Biochemist: Which surface does this binder cover? The target is the bacterial ECF RNA polymerase sigma factor SigL, and the design is a 70-residue minibinder.

Target: MKNDFNLSECFDEFHRDLFRFLVKLTGDVHESEDILQDAYVRAYLKSALFNPDRGSLKNWVYKIAINIYYDRERYRAREEKAVAQYYDELYREAETGGSELNFEYSKEMINAAVMMLAPDRRAIFLLSIKTPLRDVAEILSIAEGTVKSRLFYIRKELCANLKKICEEENL

Starting design: MSDELEEYAKEMLRTYYYLILKEDGEDGEESMEAAFEDDETTLEELSEEEAEELLEELLKEFKEAMKKRR

Backbone model:
Amino acid sequence: MKNDFNLSECFDEFHRDLFRFLVKLTGDVHESEDILQDAYVRAYLKSALFNPDRGSLKNWVYKIAINIYYDRERYRAREEKAVAQYYDELYREAETGGSELNFEYSKEMINAAVMMLAPDRRAIFLLSIKTPLRDVAEILSIAEGTVKSRLFYIRKELCANLKKICEEENL
Amino acid sequence: MSDELEEYAKEMLRTYYYLILKEDGEDGEESMEAAFEDDETTLEELSEEEAEELLEELLKEFKEAMKKRR
Repeated sequence: MKNDFNLSECFDEFHRDLFRFLVKLTGDVHESEDILQDAYVRAYLKSALFNPDRGSLKNWVYKIAINIYYDRERYRAREEKAVAQYYDELYREAETGGSELNFEYSKEMINAAVMMLAPDRRAIFLLSIKTPLRDVAEILSIAEGTVKSRLFYIRKELCANLKKICEEENL
Repeated sequence: MSDELEEYAKEMLRTYYYLILKEDGEDGEESMEAAFEDDETTLEELSEEEAEELLEELLKEFKEAMKKRR
């Protein structure tokens, strides 16, 4: 196993993608920077525990980062409040900045629906966008079929969340 | 009838997925096929601008379908 040199070099290759994932996951650039730095430090300090026969270094660092996120979310318990605040901001900007139906507004509606997901389901969904499902399974230490079945129900939950966000007289 | 809203939502999520991959400069055809059970979408034939317009249209149709359920 090549720990110190390869870790730094490998991290440089994927840290931007990991950061973008964390920003979407947390909704907070500063928190994402903190998680990214903490993940690198933990990976460096625990590099002797990495086993290349059980998975890639990239996936291992992703797993560390996601676990840091889970610990922070358990401590904070802020998922529903964050969604409410984010949704209110989205509507104010849409009313002042342009059409309700422009691409930025449509994308932010989906982002709000994603933020309503519980932390573990949010991580699975966001990770699956750019990551092959077998790698998602490796990162999360679950069977690939379990990833697929969870994604199926997560998409149904997202539809329900979109319904909730589409306000006024709809309900 | 209730499937109409789920179909619009599914297509919105598929289009969102595609646009995020394009934003990062990735060709996520394999990931999209796995995630959406190999649906017969032709999103890869759309430009980024065309996919953005599709997402806007899907949201509009979703909202209209929501109003019909009153």

Structural biologist: It covers a mostly helical surface, where the target's hydrophobic F103, I110, F125, I129 and L162 lie among basic residues such as K130, R155 and K163. All three binder helices touch it. The structures and binding effects are all predicted rather than measured, and may be mistaken.

Biochemist: How would you categorise M12→F in helix 1: affinity-enhancing, affinity-reducing or affinity-neutral?

Structural biologist: Affinity-reducing, by prediction. Methionine rests against the target's I110, whereas the variant has no reliable placement. The rigid ring may fit less easily in this particular design, but no contacts are available to confirm that. The starting design remains the current lead.

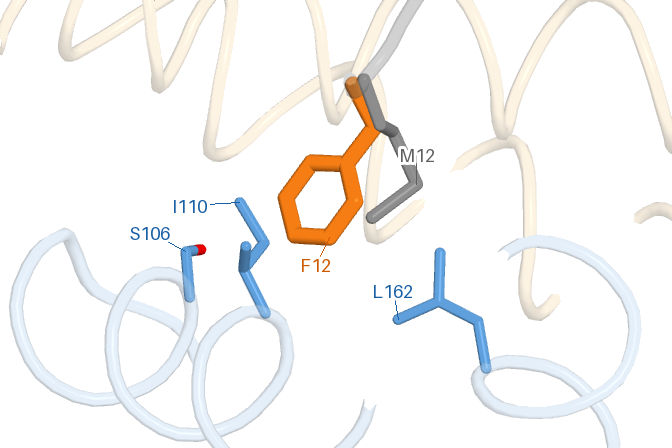
M12→F, with the old side chain gray, the new one orange and target residues S106, I110 and L162 blue. Throughout, dashed lines are the polar contacts of just the one model drawn; the text goes by what most predictions agree on, which may be fewer bonds.

Biochemist: Rate Y16→K/F62→L/R70→K: helps, hurts or neutral?

Structural biologist: It is predicted to hurt badly, leaving no dependable pose. Y16 in helix 1 touches target K107, I110 and F125 and hydrogen-bonds to N111. F62 in helix 3 covers target L162, K163 and C166, while the binder's terminal R70 has no stable partner. Removing two aromatic rings is the likely cost, though the replacements cannot be judged separately.

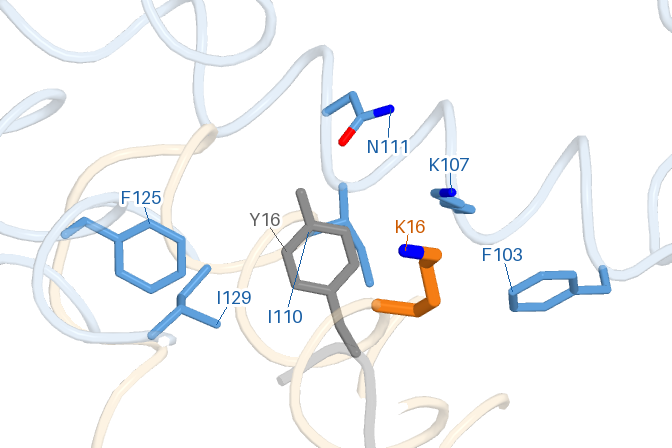
Y16→K, with the variant laid onto the earlier design's pose, beside target K107, I110, N111 and F125.

Biochemist: True or false: A35→V, in helix 2, would outperform the current lead.

Structural biologist: False, the two are expected to roughly tie. Valine keeps the backbone hydrogen bond to target R155 and reaches L133, and binder S31 gains a hydrogen bond to the backbone of target S128. These additions bring no clear benefit, so the lead is unchanged.

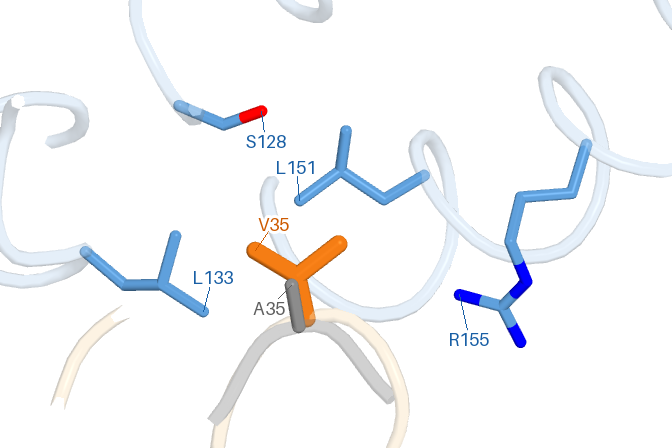
A35→V among target S128, L133, L151 and R155.

Biochemist: Which category does F62→W fall into?

Structural biologist: Strongly affinity-reducing in the model. Phenylalanine fits against target L162, K163 and C166, but with tryptophan the binder cannot be placed with confidence. I infer that shape matters here, and being aromatic is not enough.

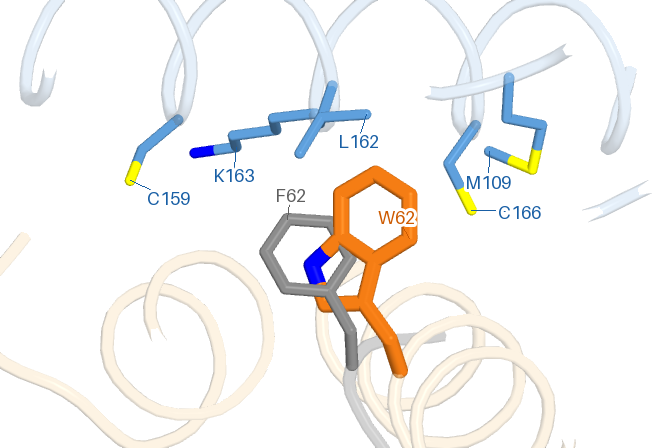
F62→W near target M109, L162, K163 and C166.

Biochemist: Does A35→V/R69→E help, hurt or make no difference?

Structural biologist: It helps predicted binding, and this variant becomes the current lead. V35 retains the backbone bond to target R155. R69, in helix 3, sits close to the likewise positive target K163, whereas glutamate has no lasting contact. Since valine alone is neutral, relief of that repulsion probably makes the difference, perhaps together with valine. The gain comes even though binder Y16 leaves target F125 and binder E23 loses its salt bridge to target K107.

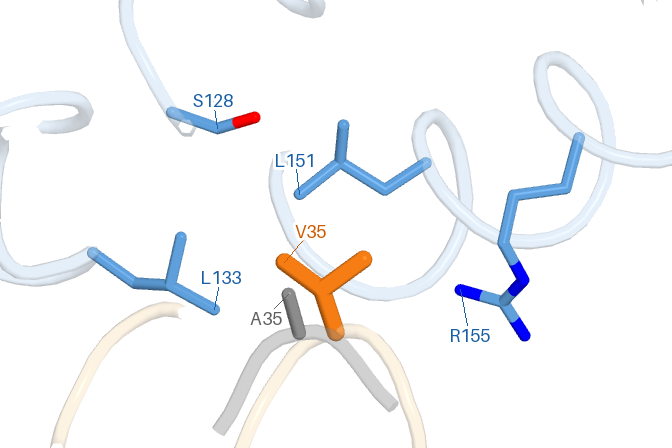
A35→V, shown with target S128, L133, L151 and R155.

Biochemist: Would L19→Y, in helix 1, outperform this lead?

Structural biologist: No, they come out about level in computed binding, and leucine stays. Leucine touches target F103, but tyrosine finds no steady partner. Nearby, binder Y16 gains packing with target K107 and N111, while binder I20 loses it with target K24 and I129. The shifts may cancel.

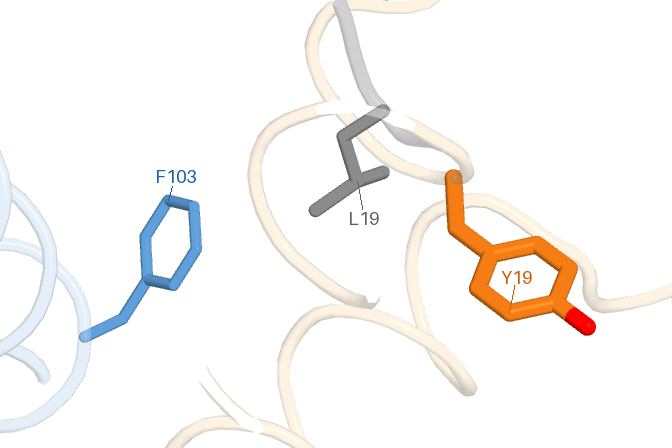
L19→Y beside target F103.

Biochemist: Categorise K10→L, also in helix 1.

Structural biologist: Affinity-enhancing, as modelled, and it is carried forward. Lysine has no consistent contact, whereas leucine settles against target R155 and C159. Arginine's charged tip sits on a hydrocarbon stem, so leucine plausibly buries that stem along with the cysteine. Binder E6 also gains packing on target K156 and C159, although some other helix 1 contacts fade, including that of M12 with target I110.

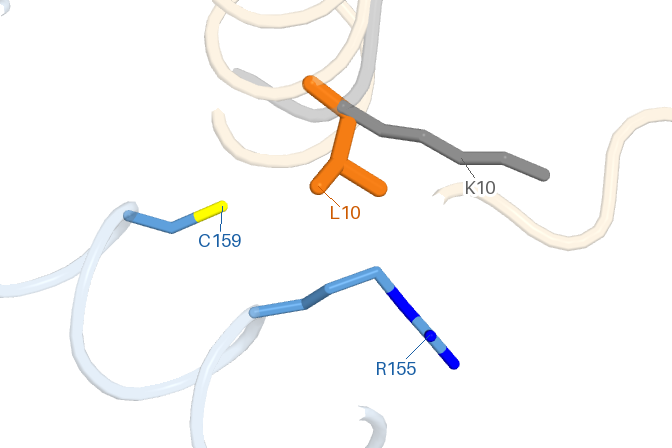
K10→L with target R155 and C159.

Biochemist: How do you rate L13→S/L21→M/D24→N?

Structural biologist: It hurts greatly in the prediction, and no trustworthy pose emerges. Along helix 1 of the lead, L13 contacts target I110, L158 and L162, L21 contacts target I129 and K130, and D24 forms a salt bridge with target R20. Serine would shed hydrophobic surface and asparagine would remove a charge, but no single replacement can be blamed.

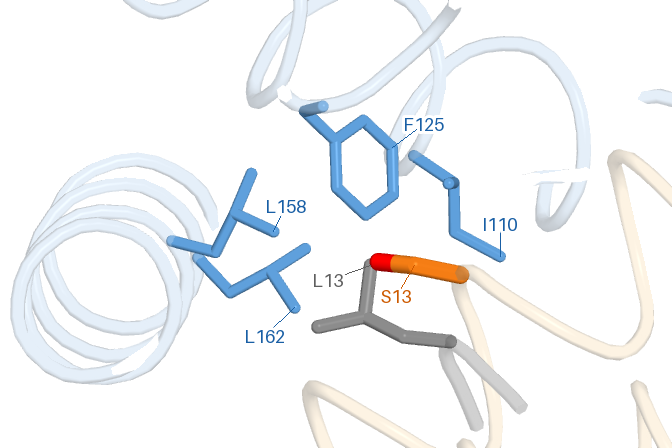
L13→S among target I110, F125, L158 and L162.

Biochemist: True or false: M1→Q/E37→D/F62→P would bind better than the current lead.

Structural biologist: False, it is expected to fall far behind, with its placement uncertain. In the lead's loops, M1 touches target C159 and K163, and E37 pairs with target R155. Proline removes the F62 ring from target L162 and C166 and may distort helix 3. That fits the other variants at position 62, though the loop replacements could contribute.

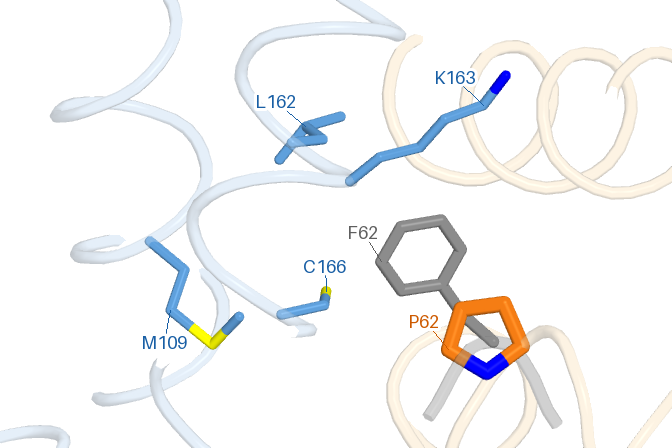
F62→P near target M109, L162, K163 and C166.

Biochemist: Is D24→E/L59→D enhancing, reducing or neutral for affinity?

Structural biologist: Reducing, according to the prediction. E24 still touches target R20, but its salt bridge moves to target K24. In helix 3, L59 nestles among target L101, Y105, S106 and M109, whereas aspartate only grazes the last two. Binder K63 also loses its hold on target Y105. A charge in that largely nonpolar patch seems the likelier cause, although it is not isolated.

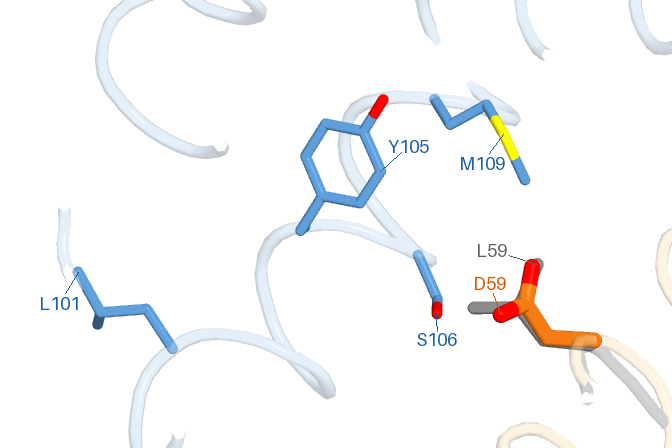
L59→D among target L101, Y105, S106 and M109.

Biochemist: What is your rating for M12→F/S31→E?

Structural biologist: Neutral for modelled binding, so neither is kept. M12 only brushes the target in this lead, and phenylalanine reaches target S106, I110 and L162. In helix 2, S31 hydrogen-bonds to the backbone of target T131; glutamate gives up that bond but lies along target K130, T131 and P132. The extra packing yields no net advantage.

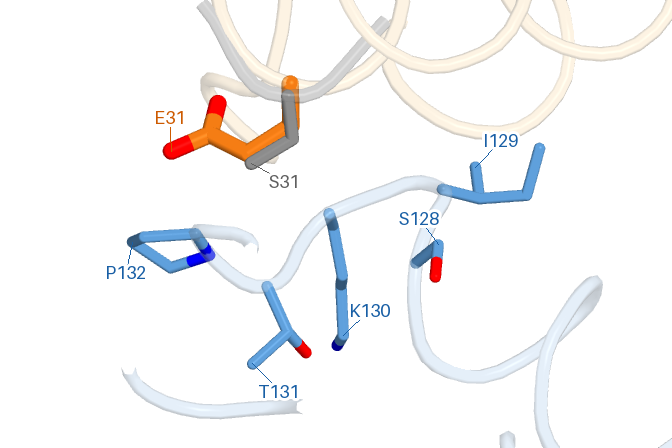
S31→E beside target K130, T131 and P132.

Biochemist: True or false: S31→V would beat the current lead.

Structural biologist: False, it is predicted to underperform by a wide margin. Valine loses the bond to target T131 and hardly engages the stretch from S128 to P132. Binder M32 and V35 also come off target I129, and V35 off target F125. Glutamate is tolerated without that bond, so its loss alone is an unlikely explanation. Valine branches close to the backbone and may unseat helix 2.

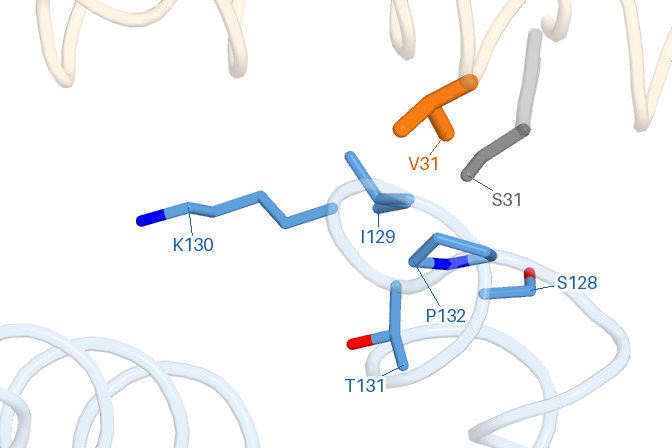
S31→V alongside target S128 through P132.

Biochemist: How would you categorise E56→K/K63→P, both in helix 3?

Structural biologist: Sharply affinity-reducing, as computed. K56 still touches target N102 but lacks glutamate's hydrogen bond to the backbone of target F103. K63 contacts target L101, hydrogen-bonds to Y105 and pairs with E169; proline does none of this and may bend the helix. Binder L13 and Y17 also lose target I110, suggesting a wider disturbance to which either replacement could contribute.

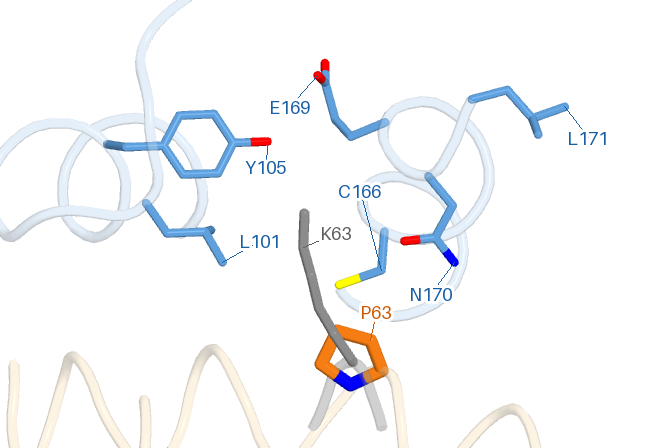
K63→P near target L101, Y105, C166 and E169.

Biochemist: Rate M12→F alone, on the current lead.

Structural biologist: Neutral in the prediction, so methionine stays. The ring again turns a glancing contact into packing on target S106, I110 and L162. Binder E26 gains a salt bridge to target R20, while binder E6 and E52 lose packing on target K156 and F103, respectively. The same replacement sets the starting design back, so its effect appears to depend on the surrounding sequence.

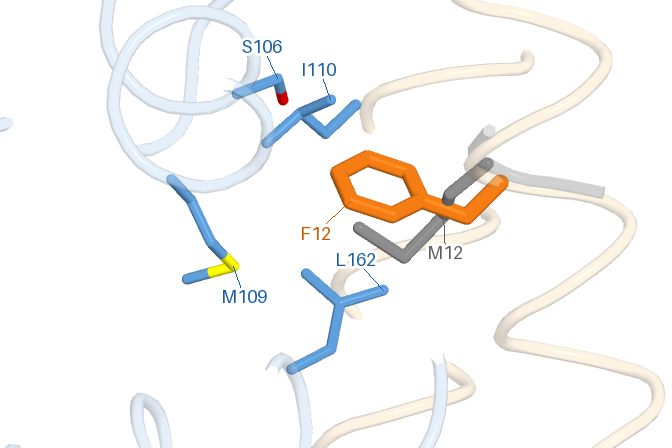
M12→F among target S106, M109, I110 and L162.

Biochemist: True or false: Y17→F/E52→K/M66→V would outperform the current lead.

Structural biologist: True, it is expected to bind better, and it takes the lead. In helix 1, F17 keeps tyrosine's contacts with target I110, F125, L126 and I129 and adds V114. Dropping the hydroxyl may suit such an oily pocket. In helix 3, K52 touches target F103 as glutamate does, and V66 keeps target K163 and C166 but lets go of E167. The credit belongs to the set.

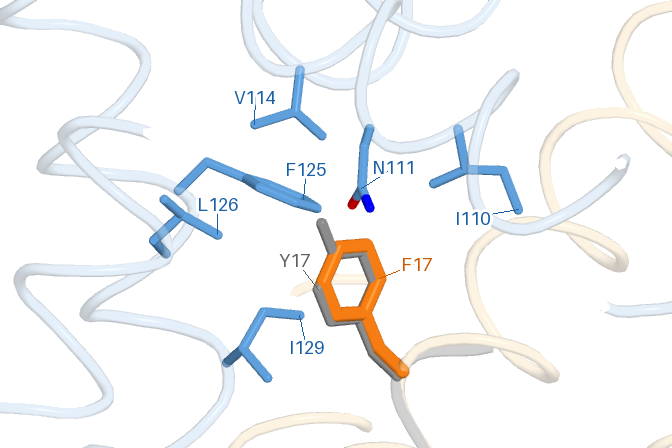
Y17→F among target I110, V114, F125, L126 and I129.

Biochemist: Which category fits I20→D, in helix 1?

Structural biologist: Affinity-neutral, by prediction, and it is not retained. Isoleucine scarcely reaches target K24, while aspartate forms a salt bridge with it. However, binder Y16 loses its hydrogen bond to target N111, and binder D24 its backbone bond to target R20, which may offset the new pairing.

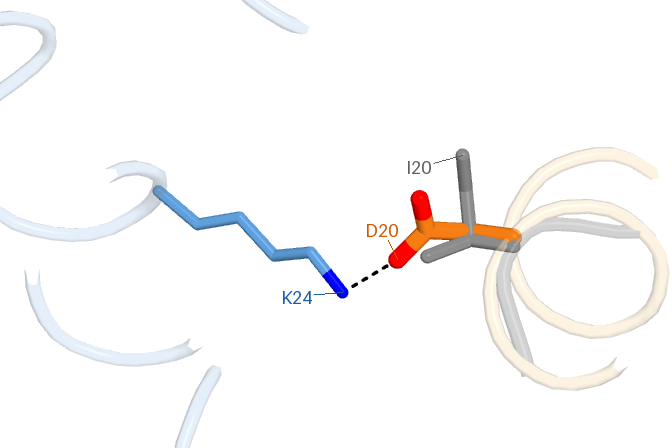
I20→D beside target K24.

Biochemist: Which design is best overall?

Structural biologist: The one carrying K10→L/Y17→F/A35→V/E52→K/M66→V/R69→E. Its predicted binding is far better than the starting design's, and its interface is modelled with confidence.

Final design: MSDELEEYALEMLRTYFYLILKEDGEDGEESMEAVFEDDETTLEELSEEEAKELLEELLKEFKEAVKKER

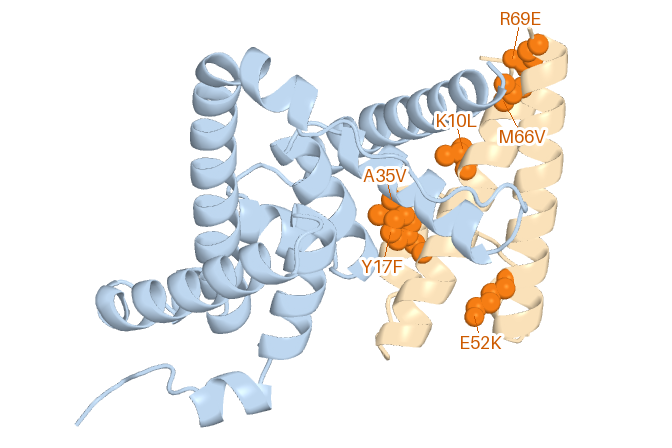
The whole final complex, with the target pale blue, the binder pale orange and side chains that differ from the start as orange spheres.

Biochemist: So what does this target want from a binder?

Structural biologist: The predictions favor a closely fitted hydrophobic face. On helix 1, that means leucine at 10 against target R155 and C159, with leucine at 13 and aromatic rings at 16 and 17 around target I110. On helix 2, V35 and F36 cover target F125 and I129, with serine, or a tolerated glutamate, at 31. On helix 3, they favor leucine at 59 and phenylalanine at 62.

Around that face, the favored design pairs its acidic E6, D24 and E37 with target K156, R20 and R155, respectively, while its E56 bonds to the target backbone and its K63 to target Y105 and E169. Glutamate appears preferable to arginine at binder position 69, near target K163.

The predictions argue against tryptophan at 62 and valine at 31. Less certainly, because these come in combinations, they disfavor proline in helix 3 and polar or charged replacements at 13, 16 and 59. Extra bulk at 12 or 19, or another salt bridge at 20, brings no predicted gain.